Designing a nanobody against a Bacillus quinol monooxygenase

The target is a putative quinol monooxygenase from Bacillus, possibly a single domain of it, and the binder is a 113-residue nanobody.

Target sequence: MIIIHAIFQVDPAKKQSFLEEIQPLLHGSREESGNVSYDLYKDTEKENVYTMVEVWKDGEAVASHNTSEHFTSFVRACL

Starting nanobody: DVQLQASGGGSVQAGGSLRLSCVASQNVKLDHMAGWYRQVPGSQRERVALITRQFTDYAGSVEGRFTISRDNAKNSIYLQMNNLKPEDSAVYYCRAYYRRFYWGQGTQVTVSS

A model of the two together, with the target as the first chain:
Amino acid sequence: MIIIHAIFQVDPAKKQSFLEEIQPLLHGSREESGNVSYDLYKDTEKENVYTMVEVWKDGEAVASHNTSEHFTSFVRACL
Amino acid sequence: DVQLQASGGGSVQAGGSLRLSCVASQNVKLDHMAGWYRQVPGSQRERVALITRQFTDYAGSVEGRFTISRDNAKNSIYLQMNNLKPEDSAVYYCRAYYRRFYWGQGTQVTVSS
């Protein structure tokens, strides 16, 4: 079981687009058979900071996720 | 086609309250992102509230006055709008993500001073 914390510092001017653009990533990741959970949290003290908390069955599940369309599309749209 | 139906708009005096409802058809689940947007004629739609499985988020202009909530059993979200001001007058739309984005039809809110 692998737990990942990914931190997003979001440009305040892009917060609305970020919260909408990340929805396909959330949906697609939760449908992967190797995914246990995939949830976005808002930092209660830091404006525009979000944490993705991911739980995966194993390293093969993570590798598959990193090559998925929903992941690569999000990276291209946001980076 | 209409997969989200917004209702509950109306006219109210400043300081009053309204509760908006948005019901999704059974092929659209409101268990991911959903939200409320508003539009004044000639302007772009602005987000006023958003709900996810983990948190809510509000525009600064409505924080403390508006509350978004969800009832999964009724496949619905709500917007409780308290202490309404004339600048809250707009057409209100619900929006949701379920495999793709959907918009509801608008419901008019009019706040008179």
């Amino acid at each position: 079981m692998i737990i990942i914390h990914a931190i997003f510092q979001v440009d305040p001017a892009k917060k609305q687009s970020f919260l909408e653009e990340i929805q396909p990533l959330l949906h697609g990741s939760r449908e992967e058979s190797g995914n246990v959970s995939y949830d976005l949290y808002k930092d209660t003290e830091k404006e525009n900071v979000y944490t993705m908390v991911e739980v995966w069955k194993d390293g093969e599940a993570v590798a598959s996720h990193n090559t998925s369309e929903h992941f690569t599309s999000f990276v291209r749209a946001c980076l | 086609d209409v997969q989200l139906q917004a209702s509950g708009g109306g006219s109210v005096q400043a300081g009053g309250s309204l509760r908006l409802s948005c019901v999704a058809s059974q092929n659209v689940k409101l268990d991911h992102m959903a939200g409320w947007y508003r539009q004044v004629p000639g302007s772009q739609r602005e987000r006023v509230a958003l709900i996810t499985r983990q948190f809510t988020d509000y525009a600064g202009s409505v924080e403390g006055r508006f509350t978004i909530s969800r009832d999964n059993a009724k496949n619905s979200i709500y917007l409780q709008m308290n202490n309404l001001k004339p600048e809250d007058s707009a057409v209100y739309y619900c929006r949701a993500y379920y495999r793709r984005f959907y918009w509801g039809q608008g419901t008019q809110v009019t706040v008179s001073s």

The target site has a helical part (Lys15, Gln16, Leu19, Glu20, Gln23, Pro24, His27 and Arg30) and a strand part (Asp39, Leu40, Tyr41, Lys42 and Tyr50). Numbering runs sequentially along each chain and follows no antibody scheme. All structures and binding outcomes here are computed predictions, not measurements. Each mutant is built on and compared with the working design, the best so far, which is initially the starting nanobody.

Does R53Q make the binder–target association less stable? Yes, association is predicted to become far less stable. Binder Arg53, in CDR2, sits near the like charge of target Arg30, so a neutral glutamine might seem helpful. But the mutant cannot be placed reliably on the target, and the contacts do not explain the loss.

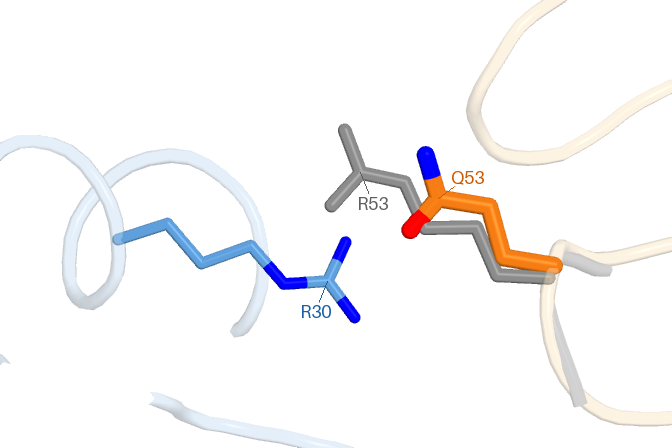
R53Q beside target Arg30, with the old side chain gray, the new one orange and target residues blue. The close-ups each come from a single predicted structure, whose polar contacts are dashed; the text counts only contacts that most of the models share.

Would L50D+T56P strengthen how the binder grips the target? No, it greatly weakens the predicted grip. In CDR2, Leu50 rests against target Leu19 and Thr56 makes a backbone hydrogen bond to target Lys42, whereas the mutant has no dependable binding geometry. A charge beside leucine or a backbone constrained by proline could each be responsible.

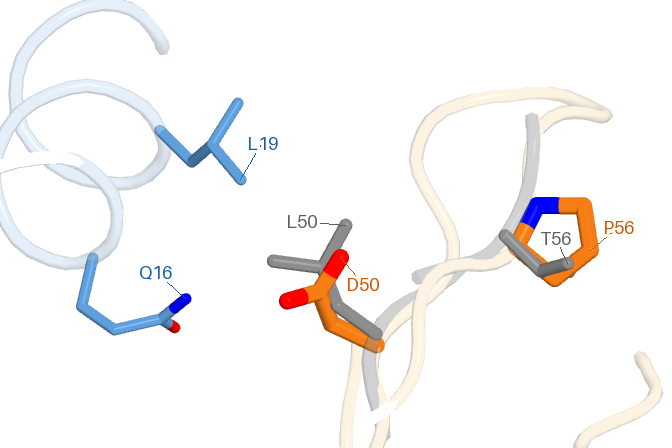
L50D+T56P laid onto the earlier design's pose, with target Gln16 and Leu19.

How would Y97K+F101N change the interaction with the target? It is expected to weaken it sharply. In CDR3, Tyr97 lies against target Gln23, Pro24 and His27, and Phe101 against target Glu20 and Gln23. With both rings replaced by polar side chains, the binder's placement is uncertain, suggesting that this helix needs at least one broad packing partner.

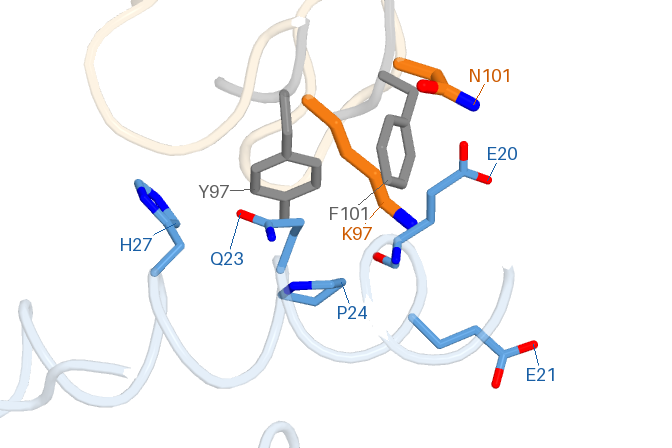
Y97K+F101N laid onto the earlier design's pose, with target Glu20, Gln23, Pro24 and His27.

Does the H32G+Q54L mutant hold on to the target more tightly? Seemingly not; its modelled grip stays similar. Glycine gives up the hydrogen bond from CDR1 His32 to target Arg30. Leucine at CDR2 position 54 loses the hydrogen bond to target Asp39 but still touches Asp39 and Tyr41. Framework Arg47 may compensate, gaining a hydrogen bond to the backbone of target Gln16 and a salt bridge with Glu20. The pair is not kept.

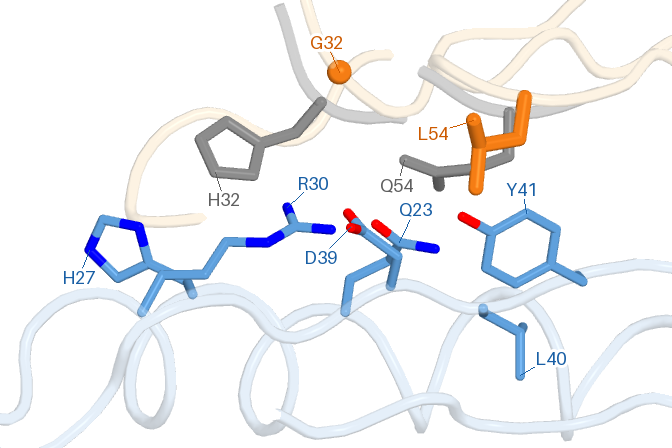
H32G+Q54L with target Arg30, Asp39, Tyr41 and their neighbours.

Is R53W+R99L a good idea or a bad idea for binding? A bad idea; predicted binding drops steeply. Arg53 neighbours target Arg30 and CDR3 Arg99 leans on target His27, but no trustworthy arrangement emerges once both are hydrophobic. This fits the earlier sensitivity of position 53, though R99L may contribute.

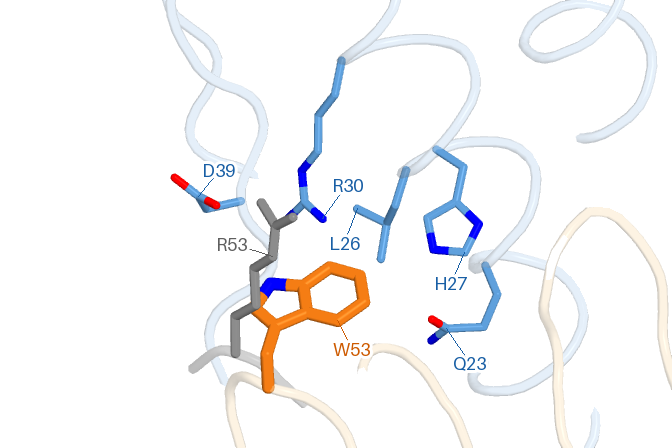
R53W with target Gln23, Leu26, His27, Arg30 and Asp39.

Does M33G+Q54G favour binding or disfavour it? It strongly disfavours it in the prediction. CDR1 Met33 touches target Gln23, while Gln54 engages target Asp39 and Tyr41. The glycines leave no convincing complex, perhaps because they remove packing surface and loosen two loops at once.

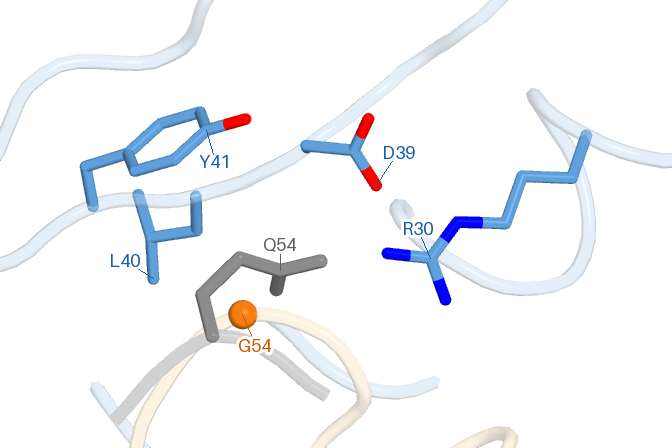
Q54G with target Arg30, Asp39, Leu40 and Tyr41.

Does M33Y make the association less stable? No, the computed association becomes more stable. Methionine touches only target Gln23, whereas tyrosine also reaches Leu19, so the ring probably covers the helix more fully. M33Y joins the working design.

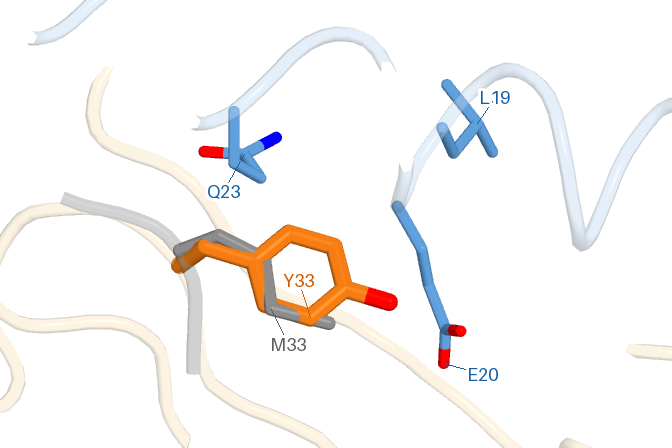
M33Y with target Leu19, Glu20 and Gln23.

Would Q54D+Y97F strengthen the binder's grip? No, the predicted grip is much weaker. Gln54 hydrogen-bonds to target Asp39 and lies along Asp39, Leu40 and Tyr41. Aspartate keeps only the Tyr41 packing and brings a negative charge close to Asp39, although binder Arg53 gains a salt bridge to that residue. Phe97 retains the tyrosine's contacts, so repulsion is the likelier cause, but the substitutions are not tested separately.

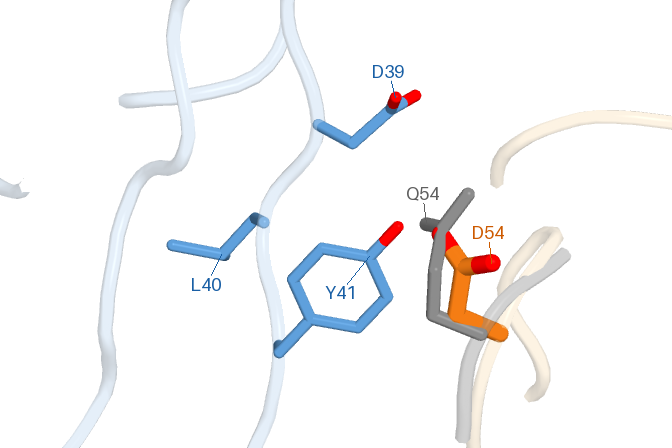
Q54D with target Asp39, Leu40 and Tyr41.

How would D57E change the interaction? By prediction, it likely wouldn't change its strength. Either acid at this CDR2 position forms salt bridges with target Lys15 and Lys42. The longer glutamate adds packing against Lys15 and a hydrogen bond to target Tyr50, but binder Tyr33 loses target Leu19, possibly cancelling the gain. Asp57 stays.

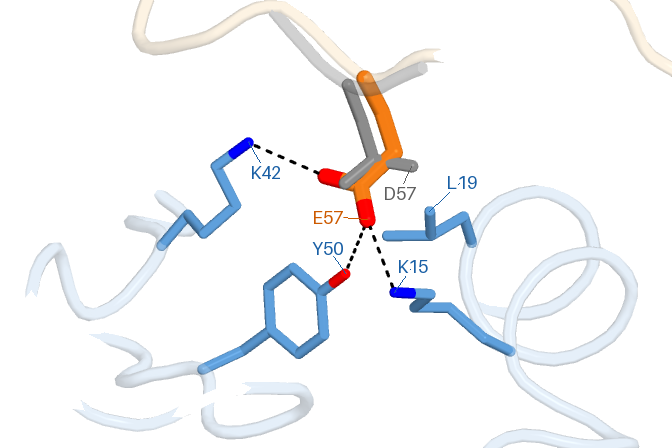
D57E with target Lys15, Leu19, Lys42 and Tyr50.

Does the Q54M+D57I mutant hold on more tightly? Seemingly not; its modelled grip loosens greatly. The hydrogen bond to target Asp39 and the salt bridges to Lys15 and Lys42 vanish, and the binder docks differently. Met54 now makes a backbone hydrogen bond with target Asp11 and touches Lys14, Ser17 and Cys78, while Ile57 meets target Ala6 and Phe8. The lost polar contacts may help set the original orientation.

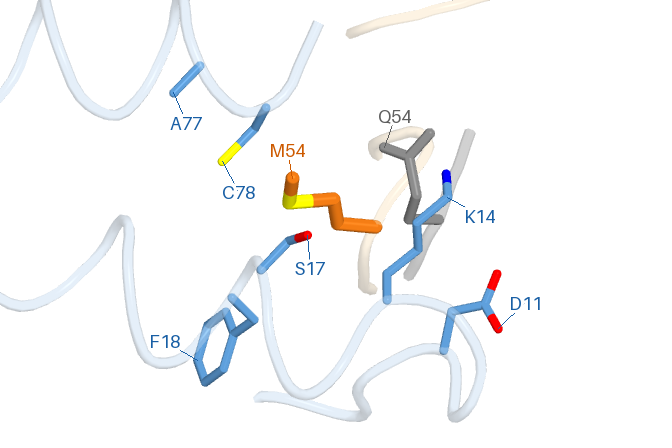
Q54M with the old binder laid onto the new pose, near target Asp11, Lys14, Ser17 and Cys78.

Is Q54Y+F101W a good idea or a bad idea for binding? A good idea; predicted affinity rises. Tyr54 keeps the hydrogen bond to target Asp39 and the packing against Asp39 and Tyr41, though not Leu40. Trp101 covers target Glu20 and Gln23, as phenylalanine does. Larger side chains may fill these patches better, but neither can take sole credit. Both enter the working design.

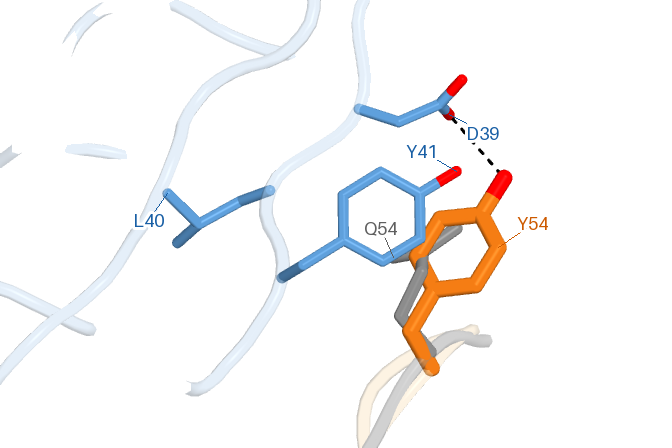
Q54Y with target Asp39, Leu40 and Tyr41.

Does H32G+R99K favour binding or disfavour it? It is predicted to favour it. Gly32 drops the hydrogen bond to target Arg30 and makes no lasting contact, while Lys99 takes over arginine's packing against target His27. These contacts do not explain the gain, and neither substitution is tested alone. Both are carried forward.

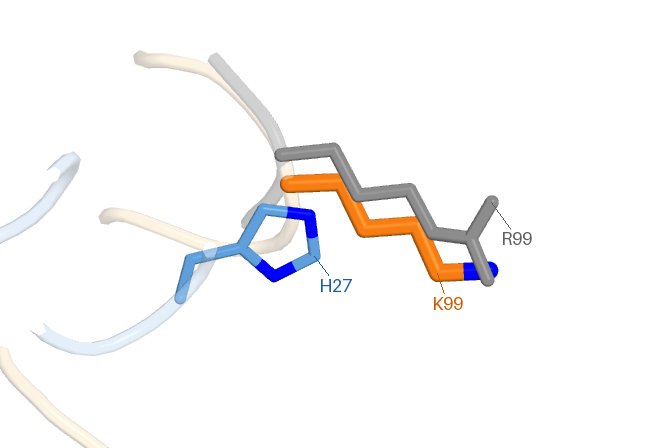
R99K with target His27.

Does R95T make the association less stable? Yes, the modelled association becomes far less stable. CDR3 Arg95 forms a salt bridge with target Glu20, whereas the short, neutral threonine has no persistent partner. Binder Tyr33, Tyr37 and Arg47 gain hydrogen bonds to target Gln16, but these apparently cannot replace the charge pair.

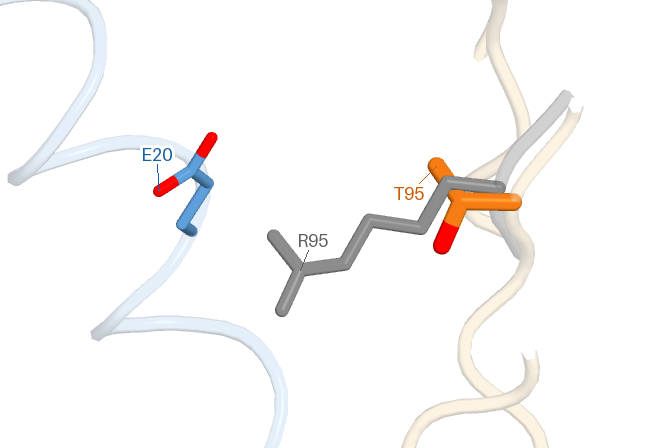
R95T with target Glu20.

Would Y54M strengthen the binder's grip? No, it weakens the predicted grip. Methionine keeps touching target Asp39 and Tyr41 and adds Leu40, but loses the hydrogen bond to Asp39. Although binder Arg53 now rests against target Arg30, Tyr33 loses target Leu19, and CDR2 Phe55 loses both Leu19 and Leu40. The ring at position 54 may help keep these other side chains seated.

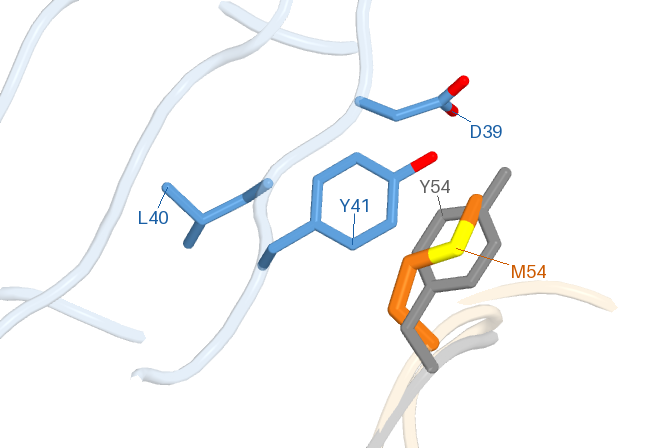
Y54M with target Asp39, Leu40 and Tyr41.

How would Y54F change the interaction? It is expected to leave its strength about the same. Phenylalanine loses the hydrogen bond to target Asp39 but preserves the packing against Asp39 and Tyr41. Set beside the methionine result, this suggests that the ring matters more than its hydroxyl. Tyr54 stays.

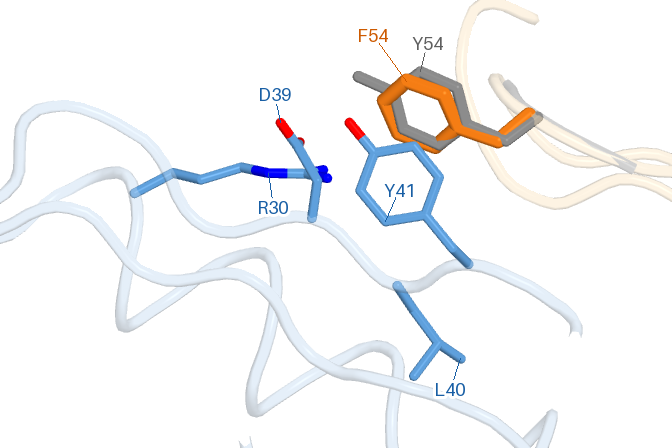
Y54F with target Arg30, Asp39, Leu40 and Tyr41.

Does the Y33H+R95G mutant hold on more tightly? Seemingly not; its computed grip is far looser. His33 touches and hydrogen-bonds to target Gln23 but lacks the tyrosine's reach to Leu19. Gly95 abandons the salt bridge to target Glu20, while binder Arg47 gains a backbone hydrogen bond to Gln16. Given R95T, losing the arginine could be explanation enough.

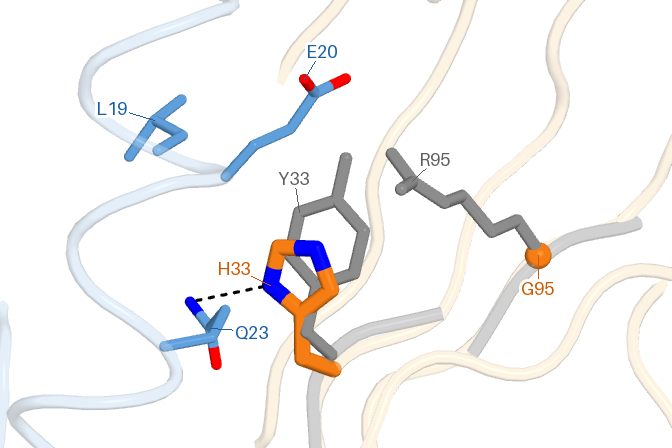
Y33H+R95G with target Leu19, Glu20 and Gln23.

The best design overall carries H32G+M33Y+Q54Y+R99K+F101W. It is predicted to bind far better than the starting nanobody, and its interface is modelled with confidence.

Final nanobody: DVQLQASGGGSVQAGGSLRLSCVASQNVKLDGYAGWYRQVPGSQRERVALITRYFTDYAGSVEGRFTISRDNAKNSIYLQMNNLKPEDSAVYYCRAYYKRWYWGQGTQVTVSS

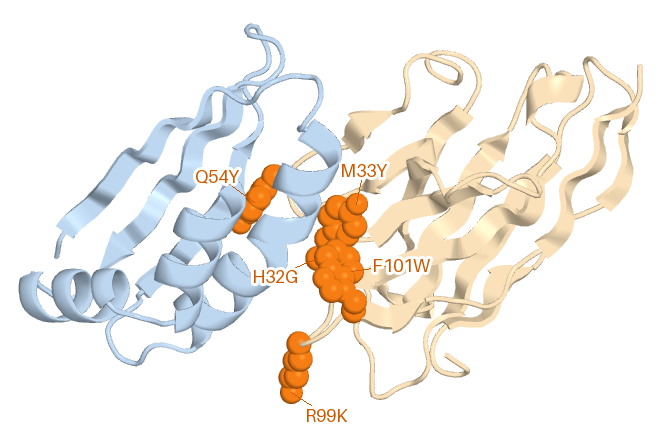
The final complex, with the target pale blue, the binder pale orange and the side chains that differ from the start as orange spheres.

On this target, the predictions favour aromatic packing anchored by complementary charges. Along the helical part, they favour binder Arg95 paired with target Glu20, and tyrosine at position 33 spanning target Leu19 and Gln23. Binder Tyr97, Lys99 and Trp101 cover the target's surface from Glu20 to His27, and framework Tyr37 hydrogen-bonds to Glu20. Position 32 can do without a side chain.

Along the strands, they favour tyrosine or phenylalanine at binder position 54, against target Asp39 and Tyr41, and either acid at position 57, between target Lys15 and Lys42. Binder Thr56 supplies a backbone hydrogen bond, and Phe55, never varied, bridges the helical and strand parts.

The predictions argue against removing binder Arg95, or Arg53 despite its nearby like charge. Less certainly, because the evidence comes from paired substitutions, they also argue against an acid facing target Asp39 or Leu19, proline at binder position 56, a hydrophobic residue at 57, glycines at 33 and 54, and polar replacements for the rings at 97 and 101.